Editing a nanobody against an anti-sigma factor antagonist

The target is an anti-sigma factor antagonist from Spirochaetota: MEPINIKDTLKINPVKSLDIEGAIVLELEGYLDTYNSKSFQQYMSEVIDEGFKYVVVDCQNLNYVSSTGIGSFTSFNRMLMQKKGELILVKMIPKVYEVFKLLGFLSFFKIFSTFDEAKDFLKNKKSGGESTQTTVSEAVSENSIFPLTSNCPVCSKDLRFSKPGKFRCPSCKSILSVTDDGKIEKV

The starting binder is this nanobody: QVQLVESGGGLVQAGGSLRLSCAASGFTISGSNVWWYRQAPGKEREWVAAILDGGSFTWYADSVKGRFTISRDNAKNTVYLQMNSLKPEDTAVYYCNVQKPEPRYKVTSYWGQGTQVTVSA

Computed backbone of the complex, before any changes:
């Protein structure tokens, strides 16, 4: 993989510092917003096309993430799970961690404080921990960010969406459009 | 120069409504995560609501869910907090906080001066 600089907003620096076959470390610097998330997604697709299955993202210098940026991470996580791989986020700063927490994604992603934790997780996963379970059916899931919990943009009722599409809020009866990346708008 | 100005506070009876505004100048608020906080006298500042850059996802503290709605008007460069069914416990100074992405990989946090909301019994 080659490093990339997205218009002085985000650097992605691929590092091959893990002694695990099919693994790569991506060092991020800057921020992930609405305007650079497409280029980020394109780079992540290239990582998969190069055959990497285990991707550790170093978030130490990732200072900001938009909702579109979170959607890029969820899409990437889904693609890796379909290939029986893993997306791991490490060294997330408190402000960015709080965004993932408020969005309800802490249980969806593998998030660790250190590289050593990520390395240990991957070693246990590849060895199967002697569980050898075929329970790695993460690829059986539908959309990677669904079921999605969010608030109605009209009445703030907590809503759970099982899939993208058009839905009627049970409280205010507004028609809502939910996109594949989790954008919710009144129709 | 970058500024955030909160407005729309005031005195209202319990059960009433107010709409707070957080107007940005010197930058485009649509490219920023926006948070509302409040601080009652003698209490710590507490988070109230959030709306993130690039989406319509909104989050609320449990104490205000179903009563408060955060929204963004990008054409007016403004974020709103619609506060309905107000209670005396909602009495506080309300602040908006904006995280602004900047060139050269930087993000800066800005605070407004606050707007007073007083809810009478």
């Amino acid at each position: 993989m080659e490093p990339i600089n997205i218009k002085d907003t985000l650097k992605i620096n691929p590092v091959k510092s893990l002694d695990i076959e099919g693994a790569i470390v991506l060092e991020l610097e800057g921020y992930l917003d609405t305007y650079n998330s497409k280029s980020f997604q394109q780079y992540m697709s290239e990582v998969i096309d190069e055959g990497f299955k285990y991707v550790v993202v170093d978030c130490q210098n990732l200072n900001y993430v938009s909702s579109t940026g979170i959607g890029s991470f969820t899409s990437f996580n889904r693609m890796l799970m379909q290939k029986k791989g893993e997306l791991i986020l490490v060294k997330m700063i408190p402000k960015v961690y709080e965004v993932f927490k408020l969005l309800g994604f802490l249980s969806f992603f593998k998030i660790f404080s250190t590289f050593d934790e990520a390395k240990d997780f991957l070693k246990n996963k590849k060895s199967g921990g002697e569980s050898t379970q075929t329970t790695v059916s993460e690829a059986v899931s539908e959309n990677s960010i669904f079921p999605l919990t969010s608030n109605c943009p009209v009445c703030s009722k907590d809503l759970r969406f099982s899939k993208p599409g058009k839905f009627r809020c049970p409280s205010c009866k507004s028609i809502l459009s939910v996109t594949d990346d989790g954008k919710i708008e009144k129709v | 120069q970058v500024q955030l100005v909160e407005s729309g506070g005031g005195l209202v009876q319990a059960g009433g409504s107010l709409r707070l505004s957080c107007a940005a100048s010197g930058f485009t608020i649509s490219g920023s995560n926006v948070w509302w906080y409040r601080q009652a006298p003698g209490k710590e500042r507490e988070w109230v609501a959030a709306i993130l850059d690039g989406g319509s996802f909104t989050w609320y503290a449990d104490s205000v869910k179903g009563r408060f709605t955060i929204s963004r008007d990008n054409a007016k460069n403004t974020v709103y907090l619609q506060m309905n069914s107000l209670k005396p416990e909602d009495t506080a100074v309300y602040y908006c906080n904006v995280q602004k992405p900047e060139p050269r990989y930087k993000v800066t946090s800005y605070w407004g001066q606050g707007t007073q909301v007083t809810v009478s019994a």

Every structure and binding effect here is a computed estimate, not a measurement. Residues are numbered sequentially along each chain, without an antibody scheme.

The nanobody's CDR1 and CDR2 meet target residues Tyr64 to Ser67, while CDR3 lies across target Tyr31 and reaches Asp8 to Lys11. Binder Trp35, Trp47, Leu52 and Trp59 cover a helical patch of target Val99, Leu102 and Leu103. CDR2 and the framework also touch the target's C-terminal region. Each mutant is made from the best design so far, called the parent sequence, and compared with it.

1. D53Y and Y105Q replace an aspartate hydrogen-bonded to target Thr34, Tyr64 and Ser67, and a tyrosine lying along target Asp8 to Lys11. The predicted interaction loses strength against the parent sequence. No reliable pose emerges, and neither edit can be blamed alone.

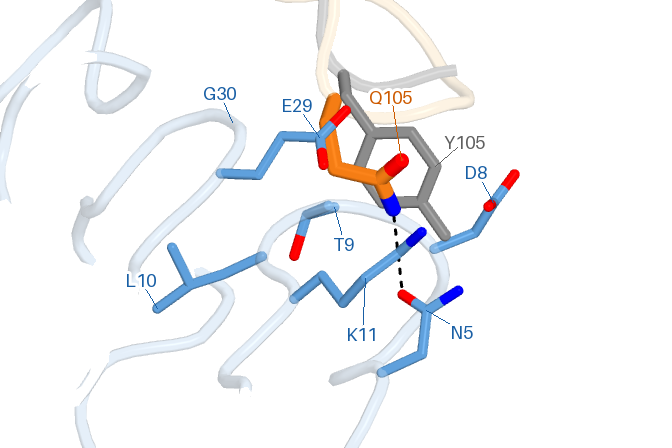
Y105Q near target Asp8 to Lys11, with the old side chain gray, the new one orange and target residues blue. Only one of the repeated predictions is pictured each time, with dashes for its possible hydrogen bonds; the text follows the consensus of the predictions, so the two can differ.

2. F57T shrinks a side chain resting on target Leu103, Leu148 and Ile184, while Y105F removes a hydroxyl from the tyrosine bonded to target Asn5. Their expected effect is to weaken binding. The placement is too uncertain to show why.

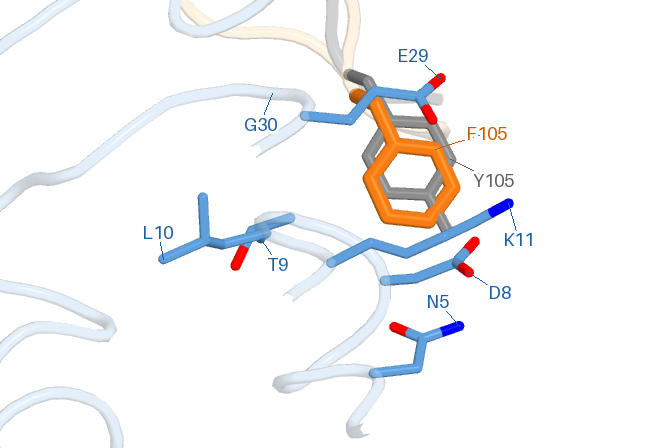
Y105F near target Asn5 and Asp8 to Lys11.

3. G31L and N33D change two CDR1 residues that hydrogen-bond to target Tyr64. The pair is predicted to disfavor complex formation. Without a dependable pose, added bulk and a poorly accommodated charge are only possible causes.

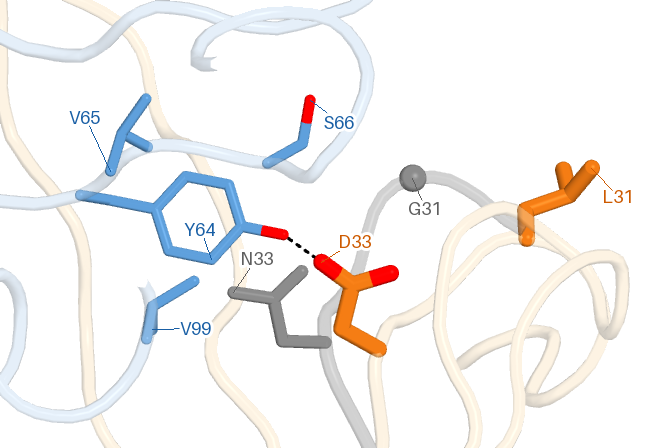
N33D and G31L near target Tyr64, Val65 and Ser66.

4. S56D and F57L alter two CDR2 neighbors that both touch target Ile184. Introducing them is predicted to raise binding, and both enter the parent sequence. Asp56 has no steady partner, Leu57 keeps target Leu148 and Gly182, and binder Tyr105 gains a hydrogen bond to the backbone of target Lys7. The sparser local contacts do not explain the gain.

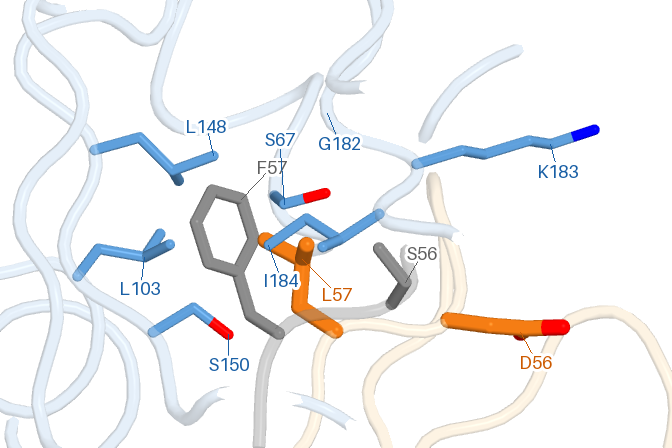
F57L and S56D near target Leu148, Gly182 and Ile184.

5. D53G and G54E shift an acidic side chain along CDR2, where both old residues bond to target Ser67 through their backbones. The mutant is computed to be strongly affinity-lowering. It has no trustworthy pose; losing the aspartate's bond to target Tyr64, or the flexibility of binder Gly54, may contribute.

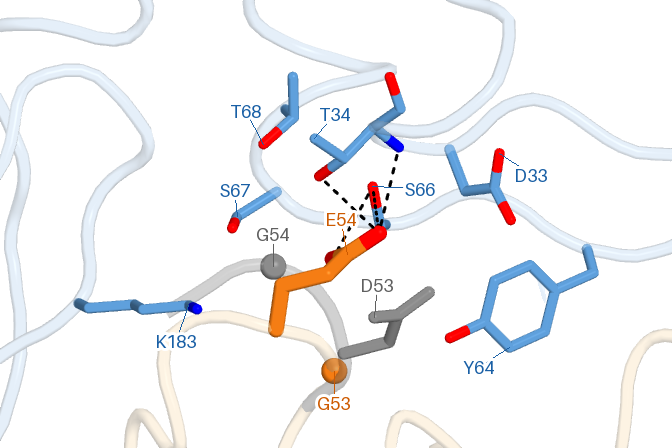
D53G and G54E near target Thr34, Tyr64 and Ser67.

6. Y105P replaces the tyrosine that covers target Asp8 to Lys11 and pairs backbones with Asp8. The modelled interaction loses much of its strength. No pose is reliable, but proline lacks both an aromatic ring and a backbone NH, so it plausibly disrupts packing and pairing together.

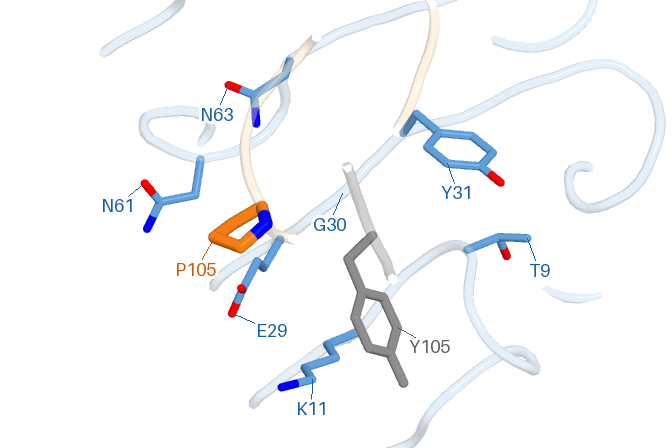
Y105P, laid onto the earlier design's pose, near target Thr9, Lys11 and Glu29.

7. G55L adds a side chain to a glycine that only grazes target Ser67 and Asp181. What this does to predicted binding is strengthen it, so the edit is kept. Leu55 finds no lasting contact and binder Gly54 loses its bond to target Ser67, leaving the improvement unexplained.

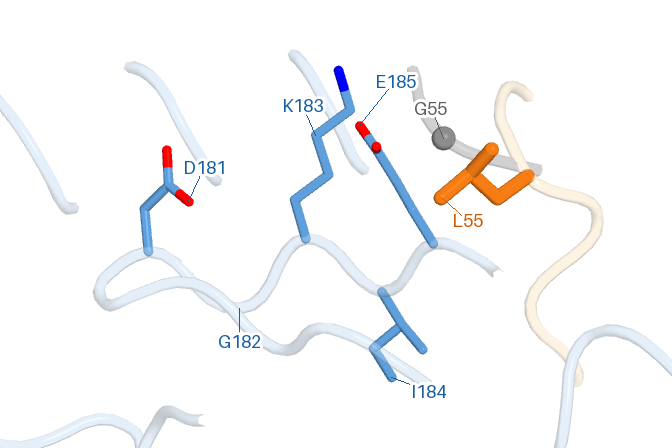
G55L near target Asp181 to Glu185.

8. T58R replaces a CDR2 threonine hydrogen-bonded to target Asn151. In the model, it strongly disfavors complex formation. Arg58 has no stable partner, and its bulk or positive charge may suit this site poorly.

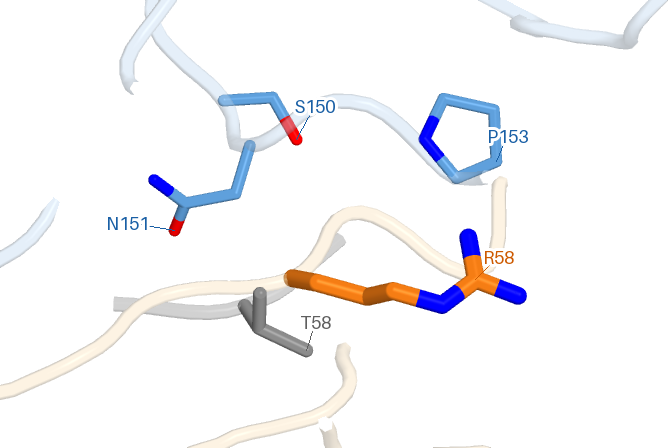
T58R near target Ser150, Asn151 and Pro153.

9. N97D and V107I change CDR3, where the asparagine bonds to target Lys95 and the valine sits against target Tyr31, Asn63 and Tyr64. Introducing both is expected to lower binding sharply. Yet Asp97 forms a salt bridge with that lysine and Ile107 keeps the valine's partners. The contacts do not account for the loss, and a new salt bridge guarantees nothing.

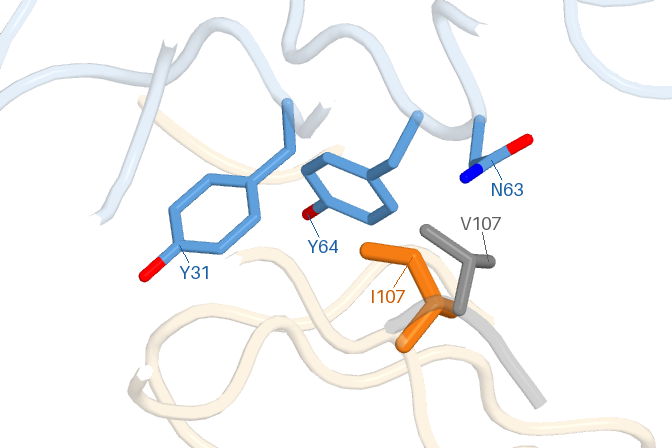
V107I near target Tyr31, Asn63 and Tyr64.

10. L57I reshapes a leucine now just brushing target Ser67 and Ser150, and N97Q lengthens the amide bonded to target Lys95. The mutant is predicted to be roughly affinity-preserving, and the parent sequence stays. Ile57 rests on target Ser67 and Gln97 retains the hydrogen bond, consistent with conservative chemistry.

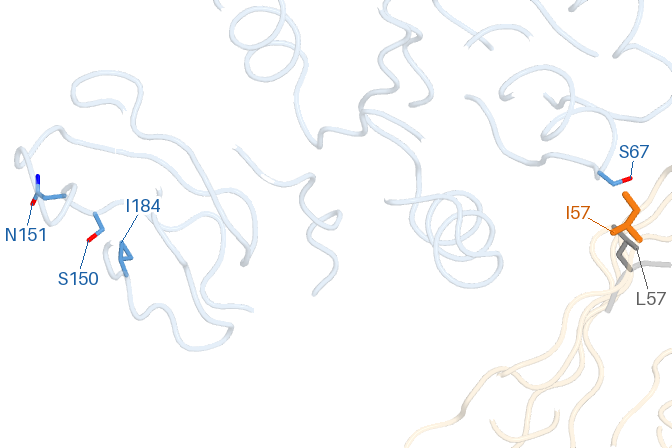
L57I near target Ser67, Ser150 and Ile184.

11. T58A removes the hydroxyl from the threonine bonded to target Asn151, and W59Y changes the ring covering target Leu102 and Leu103. The computed interaction gains strength, and both edits carry forward. Tyr59 still covers both leucines, while Ala58 makes no steady contact. The hydrogen bond seems dispensable here, though either edit could supply the gain.

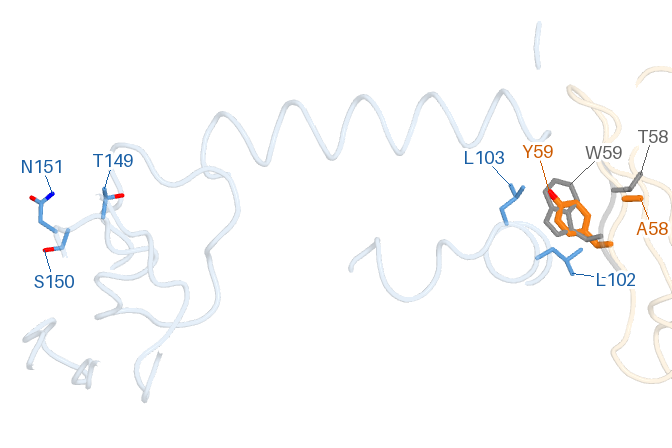
W59Y and T58A near target Leu102, Leu103 and Asn151.

12. P101V replaces a CDR3 proline nestled against target Tyr31 and Tyr64. Its predicted effect is to weaken binding greatly. Val101 touches the same rings, but binder Asp53 loses hydrogen bonds to target Tyr64 and Ser67, and binder Leu55 loses its own to Ser67. Proline's rigidity may help seat the whole nanobody.

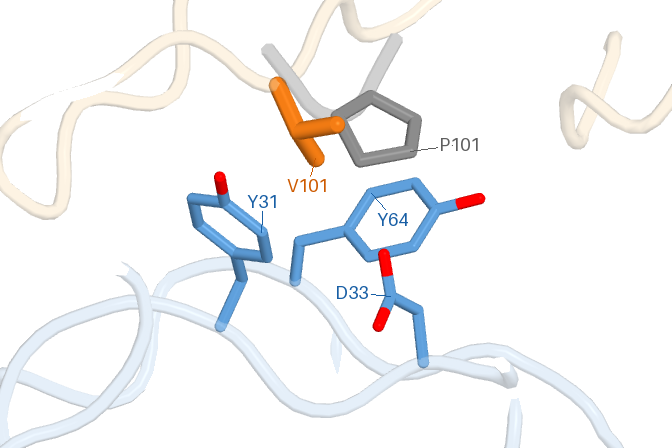
P101V near target Tyr31, Asp33 and Tyr64, with the old binder laid onto the new pose.

13. G31P stiffens a position in faint contact with target Tyr64, and D53E lengthens the acid touching target Tyr64, Ser66 and Ser67. Together they are expected to favor complex formation, and they join the parent sequence. Pro31 meets target Tyr35, while Glu53 keeps the old partners and adds hydrogen bonds to target Thr34. These additions may outweigh repulsion from nearby target Asp33.

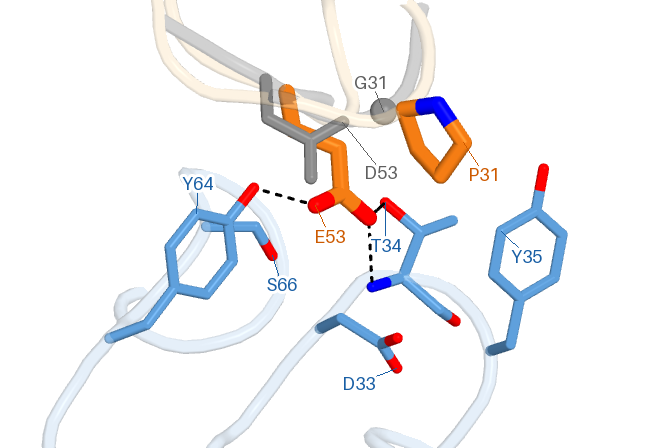
D53E and G31P near target Asp33, Thr34, Tyr35 and Tyr64.

14. G54Q enlarges a glycine skimming target Thr34, Ser67 and Thr68, while R104G strips a residue that pairs backbones with target Asp8. Introducing them lowers modelled binding substantially. Gln54 bonds to target Thr34 and Gly104 keeps the pairing, but binder Glu53 loses its bond to that threonine's backbone, and binder Trp35 leaves target Leu102. Crowding in CDR2 or a looser CDR3 could be responsible.

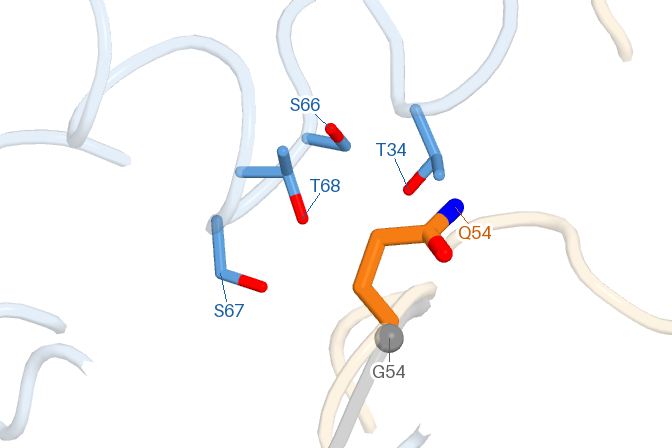
G54Q near target Thr34 and Ser66 to Thr68, with the old binder laid onto the new pose.

15. W35D replaces a tryptophan spread over target Lys95, Glu98, Val99 and Leu102. The edit is predicted to be severely affinity-lowering. Asp35 holds no contact, and binder Tyr37 loses its bond to target Lys95. A short acid probably cannot stand in for a broad nonpolar ring, especially beside a glutamate.

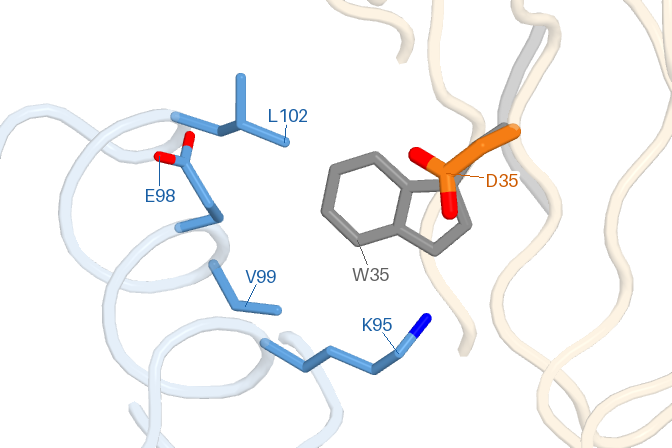
W35D near target Lys95, Glu98, Val99 and Leu102.

16. Q99Y replaces a CDR3 glutamine lying against target Tyr64 and Lys95. The predicted interaction keeps about the same strength, so the parent sequence is unchanged. Tyr99 retains both partners and adds packing and a hydrogen bond at target Asn63, apparently without net benefit.

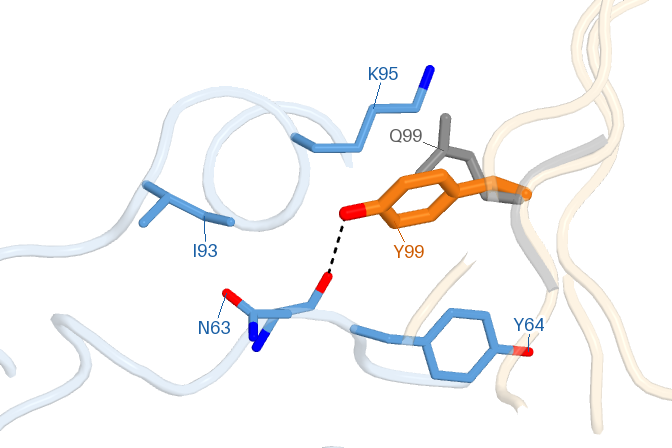
Q99Y near target Asn63, Tyr64 and Lys95, with the old binder laid onto the new pose.

17. N33Q extends the asparagine bonded to target Tyr64 and Val65, and Y105F alters the tyrosine bonded to target Asn5 and Asp8. What the pair does to computed binding is weaken it. Gln33 loses the bonds to target Tyr64, while Phe105 keeps its packing and backbone pairing but no side-chain hydrogen bonds. Either loss could matter.

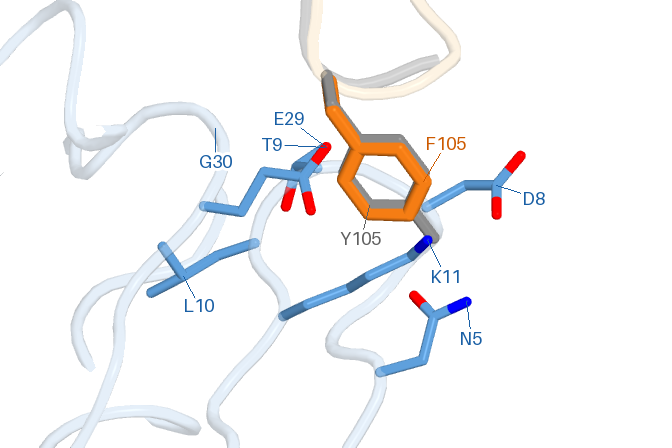
Y105F beside target Asn5 and Asp8 to Lys11.

The best design is mutant 13, which carries G31P, D53E, G55L, S56D, F57L, T58A and W59Y. It has a confidently modelled interface and is predicted to bind far better than the start.

Its sequence is: QVQLVESGGGLVQAGGSLRLSCAASGFTISPSNVWWYRQAPGKEREWVAAILEGLDLAYYADSVKGRFTISRDNAKNTVYLQMNSLKPEDTAVYYCNVQKPEPRYKVTSYWGQGTQVTVSA

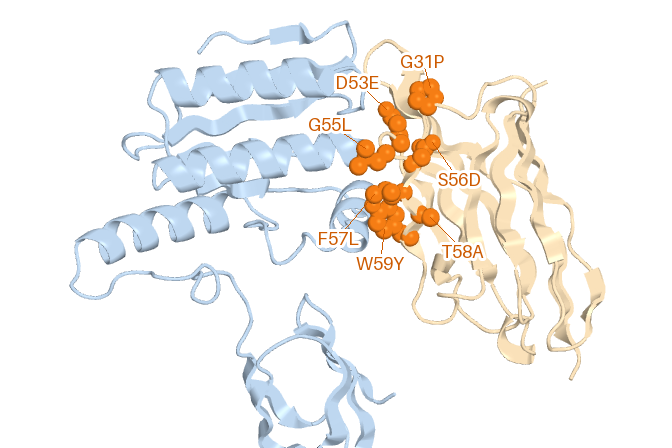
The final complex, with the target pale blue, the binder pale orange and side chains that differ from the start as orange spheres.

The predictions favor a binder that holds three areas. Around target Tyr31, Thr34 and Tyr64 to Ser67, they favor hydrogen bonding from binder Asn33 and Glu53, with compact packing from Pro101 and Val107, and Pro31 against target Tyr35. On the target helix from Lys95 to Leu103, they favor large nonpolar or aromatic side chains, namely binder Trp35, Trp47, Leu52 and Tyr59, with a neutral amide at position 97. Along target Asn5 to Lys11, they favor binder Tyr105, which offers a ring, a hydroxyl and backbone pairing.

Binder positions 55 to 58 need no steady side-chain contact, and position 99 accepts glutamine or tyrosine. The clearest edits to avoid are W35D, T58R, P101V and Y105P. Replacing binder Asn33 or Gly54, or combining N97D with V107I, is also disfavored in the predictions, though that evidence comes only from paired edits.